Side-chain requirements of a minibinder against Pigmentibacter CheW

The surface covered by the binder was built mostly from β-strands of the target, CheW from Pigmentibacter, an adaptor protein of bacterial chemotaxis. It offered hydrophobic side chains and exposed backbone groups, with polar and charged residues around them. A 74-residue helical minibinder lay across this surface.

Target sequence: MNKEKEQEILKKRAIELSISLDEEKNNFETIEIVEFRLSDERYAIESTSVREVYSLKEFTQLPSIPKYILGIMNIRGEIVTVVDLKVLFEIPKKELQNLQKVIVIEQNNLVLGILVDNIIGVYLQNINDIKLGIPTLTDIRSEFLLGVTKDQLVIIDAIKFINEIKLC

Starting binder sequence: HLSVGAKILLFRASEYLEEKGLKIVVKTKEEGLELIKEALKEQYGEDPDEVLKRGFSPKDVEEAAEEIVRIYSQ

All structures and outcomes were computed, so each change in binding is a prediction and not a measurement. In each round a script edited the baseline, meaning the best design so far, and the variant was compared with it.

Round 1 tested G5I, in the binder's first helix, where the glycine only grazed target V122. Following this edit, the target was predicted to be bound far worse than by the baseline. The variant could not be placed reliably, so its contacts were unknown. A β-branched side chain may have found no room where the helix approached the target.

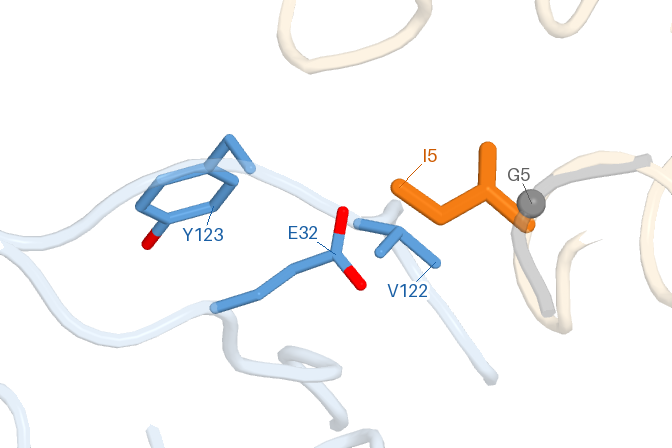
G5I, with the variant laid onto the baseline's pose near target E32, V122 and Y123; in close-ups the old side chain is gray, the new one orange and the target's residues blue. These views use one predicted model apiece and draw its polar contacts as dashes; the description keeps to bonds found in a majority of the models.

Round 2 tested Q43E, in the second helix, where the glutamine made only glancing contact with target N98. In this variant, the binder's predicted hold on the target was much stronger, and it became the baseline. The glutamate formed a salt bridge with target K101 and lay against N98 and N118, with a backbone hydrogen bond to the former and a hydrogen bond to the latter. Binder E15 meanwhile switched its salt bridge from target K101 to K57. Since glutamine and glutamate are nearly the same shape, the gain probably came from placing a negative charge beside the lysine.

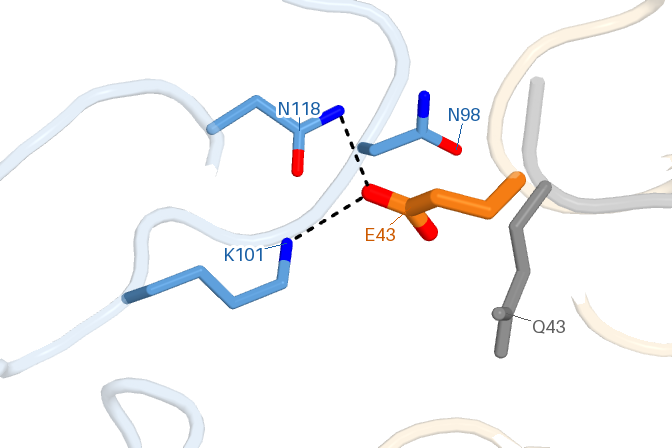
Q43E, shown with target N98, K101 and N118.

Round 3 modeled R12Q, replacing a first-helix arginine that sat close to the like charge of target K101. The edit appeared to enhance predicted binding and was carried forward. The glutamine made no lasting contact with the target, so the benefit was most likely relief from electrostatic repulsion.

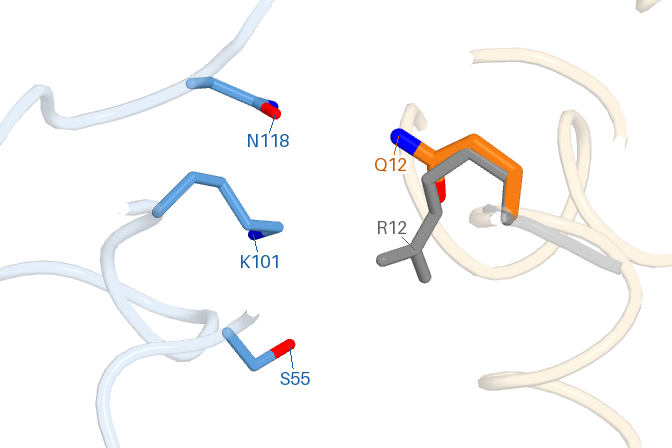
R12Q, shown with target S55, K101 and N118.

Round 4 tested E43K, reversing the charge of the glutamate that paired with target K101 and had both close contact and a backbone hydrogen bond with N98. Judged against the baseline, the variant's computed hold was far looser. The lysine hydrogen-bonded to target N118 but brought a positive charge next to K101, and binder E15 lost its salt bridge with target K57. Together with the two preceding rounds, this suggested that the area around K101 welcomed negative charge and resisted positive charge.

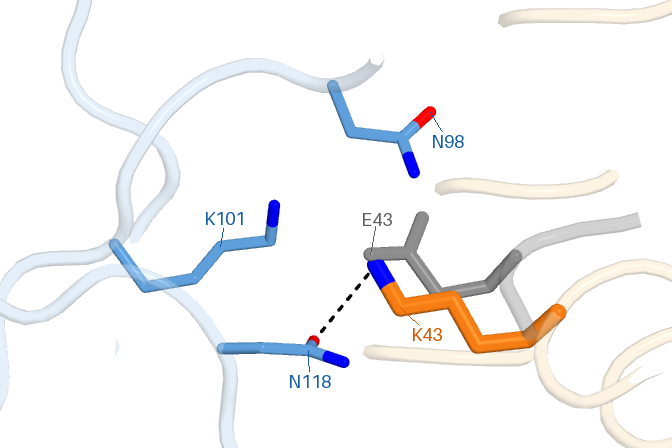
E43K, shown with target N98, K101 and N118.

Round 5 tested H1S, at the binder's N-terminus, where the histidine had no persistent contact with the target. The predicted strength of binding stayed about the same, and the baseline was retained. The serine made no stable contact either, as would suit a position outside the interface.

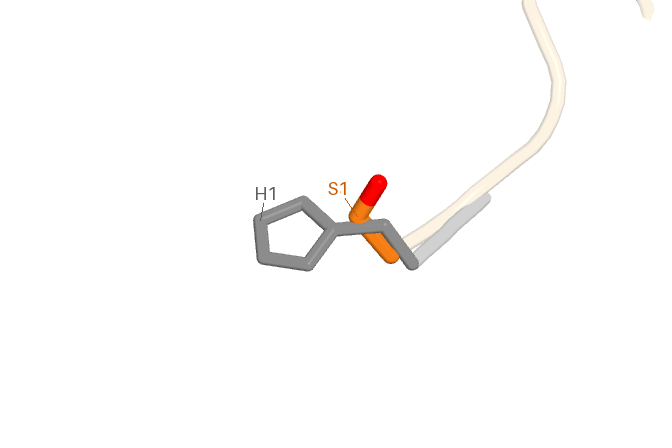
H1S, with no target residue near enough to be drawn.

Round 6 combined H1S+F11L+Q12V+Y44H. Binder H1 and Q12 had no regular partners, F11 in the first helix rested against target V53, Y54, S55 and K101, and Y44 in the second lay against target N118 and hydrogen-bonded to the backbone of I119. Following these edits, the target was predicted to be bound better, and all four entered the baseline. L11 kept to V53 and Y54, H44 settled against target I120, and S1 and V12 remained free. Binder K7 gained close contact and a salt bridge with target E52, and an unfavorable approach of binder D60 to target E32 disappeared. Binder E15 moved against target S55 but lost K57, while binder V4 left target S47. The helices may have seated more comfortably, but no single edit could be credited, although H1S had been neutral alone.

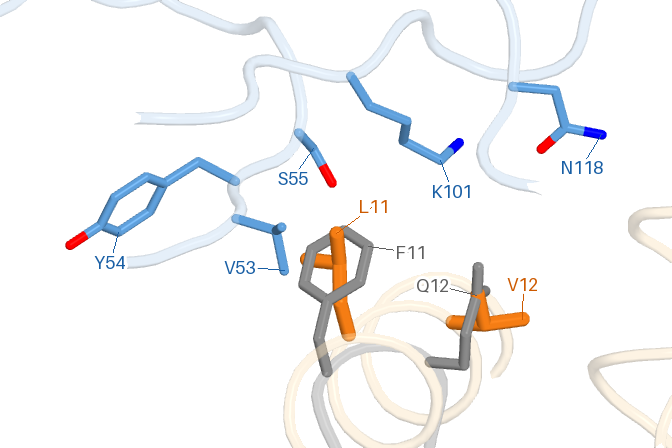
F11L and Q12V, shown with target V53, Y54, S55, K101 and N118.

Round 7 combined I8N+E15S+E42R+H44A. In the first helix, I8 lay against target V53 and I119, while E15 contacted target S55 and K101, hydrogen-bonding to the serine and pairing with the lysine. In the second, E42 just reached target N98 and H44 rested on I120. In this variant, the predicted hold was much weaker, and no dependable binding arrangement emerged. Putting a polar asparagine against hydrophobic side chains was a plausible cause, but the edits also removed two acids and shortened residue 44, and their effects could not be separated.

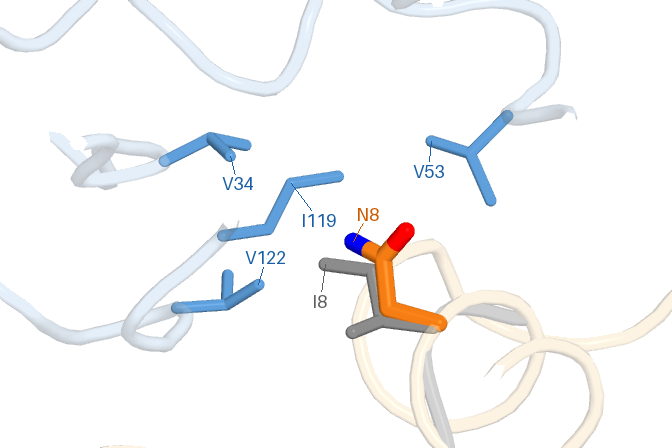
I8N, with the variant laid onto the baseline's pose near target V34, V53, I119 and V122.

Round 8 modeled K7Y. This first-helix lysine hydrogen-bonded to the backbone of target R51 and lay along E52, forming a salt bridge with it. The edit appeared to impair predicted binding severely. The tyrosine touched E52 and V53 and hydrogen-bonded to the V53 backbone, but it could not replace the charge pairing. Binder V4, I8 and E15 also lost their close contact with target V50, V53 and S55, respectively, suggesting that the ring had displaced the helix.

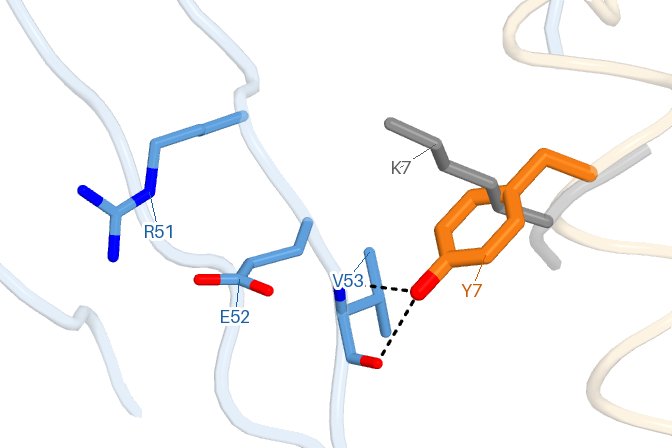
K7Y, shown with target R51, E52 and V53.

Round 9 combined K7Y+E15D+E42R+H44N, changing the binder residues that engaged target R51 and E52, S55 and K101, N98 (faintly), and I120, respectively. Judged against the baseline, the computed hold was far looser. Every new residue found a hydrogen bond on the target: Y7 to the V53 backbone, D15 to S55, R42 to the Q97 backbone and N44 to N118. Yet the salt bridges from positions 7 and 15 were gone, as was binder V4's contact with target V50. K7Y alone could have explained the result, so little could be concluded about the other edits.

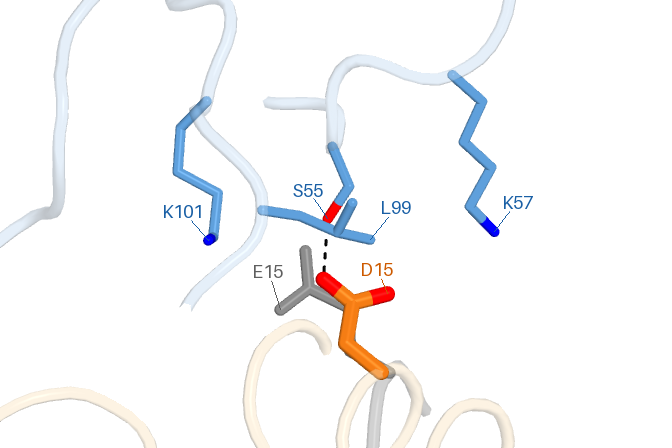
E15D, shown with target S55, K57, L99 and K101.

Round 10 tested V4E, near the start of the first helix, where the valine nestled against target V50. The predicted strength of binding shrank sharply. The glutamate merely brushed target E32, S47, V50 and V122, and binder K7 lost its hold on target R51 and E52, although binder E15 regained K57. A carboxylate was probably ill suited to a site lined by valines and bordered by another acid.

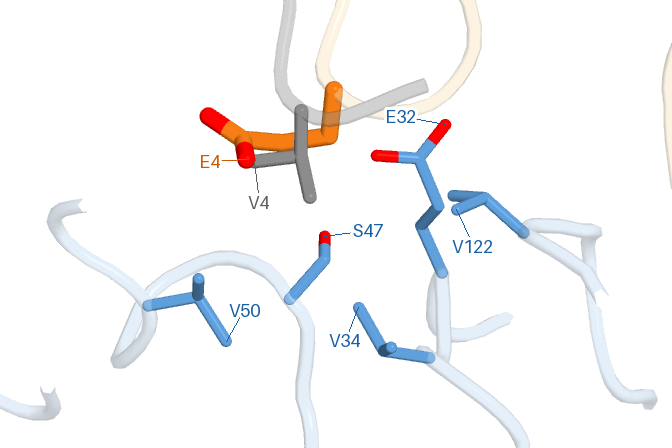
V4E, shown with target E32, V34, S47, V50 and V122.

Round 11 tested G5L, returning to the glycine that skimmed target V122. Following this edit, the target was predicted to be bound far worse. The leucine did press against V122, but binder E43 drew away from target N98 and N118, and binder F56 from target I120. Because isoleucine had fared similarly, bulk seemed a likelier cause than β-branching, with the added side chain wedging the partners apart.

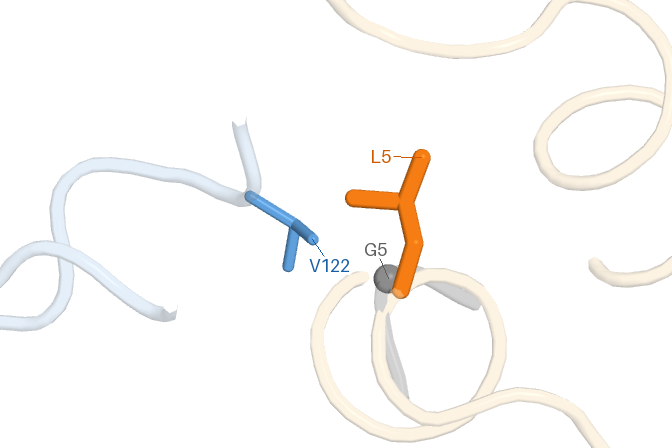
G5L, shown with target V122.

Round 12 tested L11Y, where the leucine sat against target V53 and Y54. In this variant, the modeled hold was much weaker. The tyrosine kept both contacts and hydrogen-bonded to target S55 and its backbone. However, binder E15 lost its own hydrogen bond to S55, binder K7 parted from target E52, and binder D60 again approached target E32. Phenylalanine had occupied this position in earlier baselines, so the ring alone was an incomplete explanation; the hydroxyl may have competed with E15 for S55.

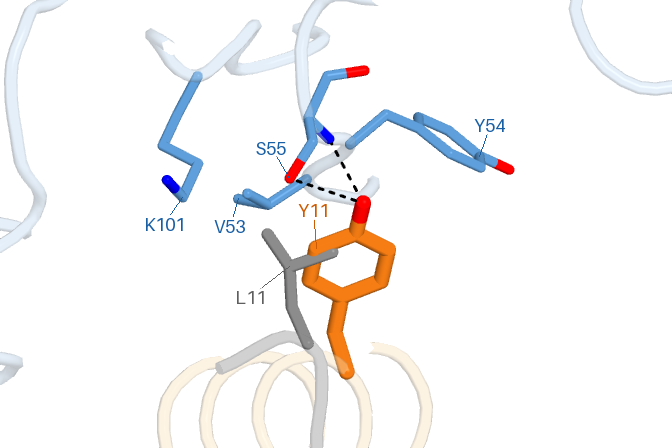
L11Y, shown with target V53, Y54, S55 and K101.

Round 13 modeled V4A+H44F+G55T+F56W. Binder V4 touched target V50 and H44 touched I120. G55, in the third helix, shared a backbone-to-backbone hydrogen bond with target V122, and F56, in the adjoining loop, covered target I120 and G121. The combination appeared to impair predicted binding greatly. A4 and F44 kept the same partners, T55 preserved the hydrogen bond and reached target Y123, and W56 retained only G121. Binder E43 lost its grip on target N98, but other contacts were gained, and the pattern did not clearly explain so large a decline.

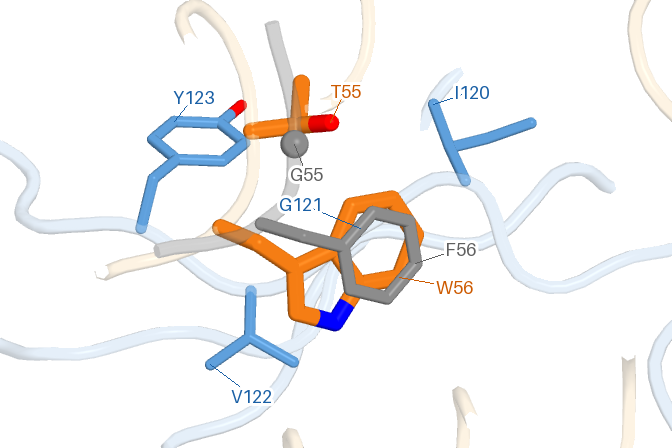
G55T and F56W, shown with target I120, G121, V122 and Y123.

Round 14 tested E15R, replacing the glutamate that hydrogen-bonded to target S55 and paired with K101. Judged against the baseline, the predicted hold was looser. The arginine gave up both interactions and lay against target L99 instead. The lost hydrogen bond and a positive charge in a region bearing target K57 and K101 probably both contributed.

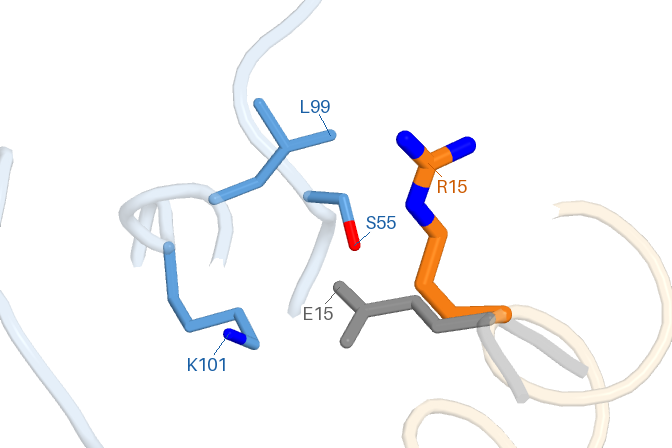
E15R, shown with target S55, L99 and K101.

Round 15 combined I8M+E15D+E18R+E43F. Binder I8 contacted target V53 and I119, E15 engaged S55 and K101, E18 in the first helix paired with K57, and E43 engaged N98, N118 and K101. The computed strength of binding shrank greatly. M8 shifted from V53 toward target G121 while keeping I119, D15 held only the S55 hydrogen bond, R18 scarcely reached S55, and F43 simply leaned on N98. The loss of every salt bridge to K57 and K101 was a likely cause, though no edit was isolated.

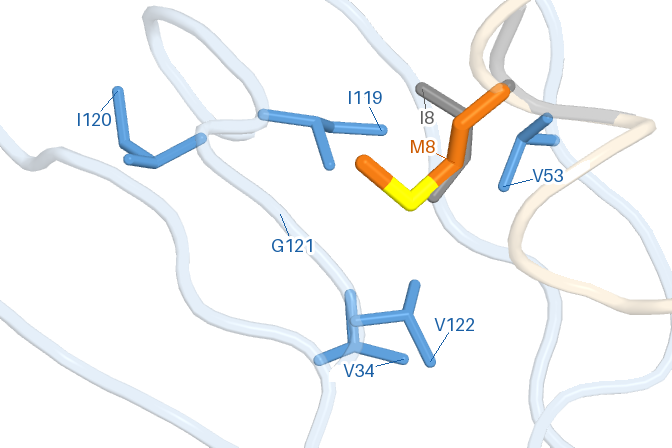
I8M, shown with target V34, V53, I119, I120, G121 and V122.

Round 16 tested E15D alone, shortening the acid that contacted target S55 and K101. Following this edit, the target was predicted to be bound about as well as by the baseline, which was retained. The aspartate kept the hydrogen bond to S55 but no longer reached K101. That salt bridge therefore seemed dispensable, perhaps because binder E43 already paired with the lysine, and E15D was unlikely to have driven the losses in rounds 9 and 15.

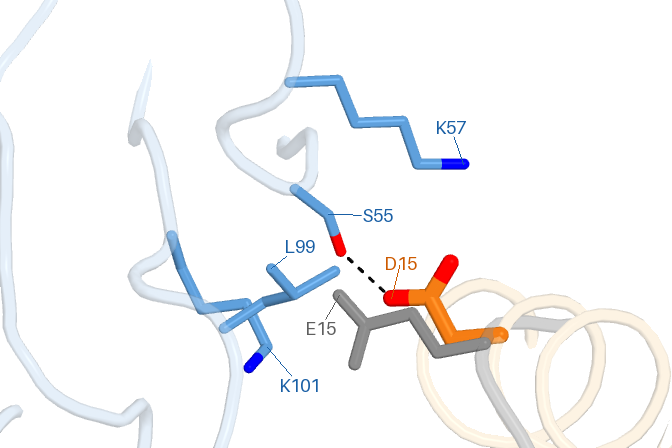
E15D, shown with target S55, K57, L99 and K101.

The best design overall was the baseline established in round 6, carrying H1S+F11L+Q12V+Q43E+Y44H. It had a confidently modeled interface and was predicted to bind far better than the starting design.

Final binder sequence: SLSVGAKILLLVASEYLEEKGLKIVVKTKEEGLELIKEALKEEHGEDPDEVLKRGFSPKDVEEAAEEIVRIYSQ

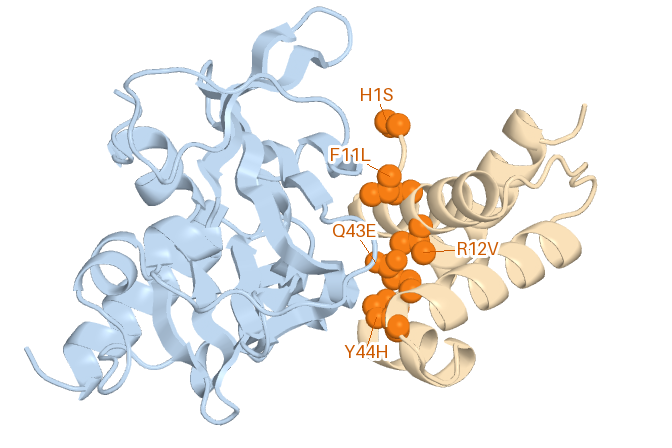
The final complex, with the target in pale blue, the binder in pale orange and the side chains that differ from the start as orange spheres.

For this target, the predictions favored a binder with a hydrophobic helical face and well-matched charges around it. The face comprised V4 against target V50, I8 against V53 and I119, and L11 against V53 and Y54, with glycine at position 5 leaving room near target V122. Binder H44 and F56 covered target I120, and G55 bonded to the V122 backbone, although these positions and I8 were never edited singly.

The clearest preference was for glutamate at binder position 43, facing target K101. The predictions also favored a neutral residue at 12, either acid at 15 to hydrogen-bond with target S55, and lysine at 7 to meet target R51 and E52, while binder E18 supplied a partner for target K57. They disfavored positive charge near K101, an acid at 4, bulk at 5, and tyrosine at 7 or 11, where new contacts came at the expense of established ones.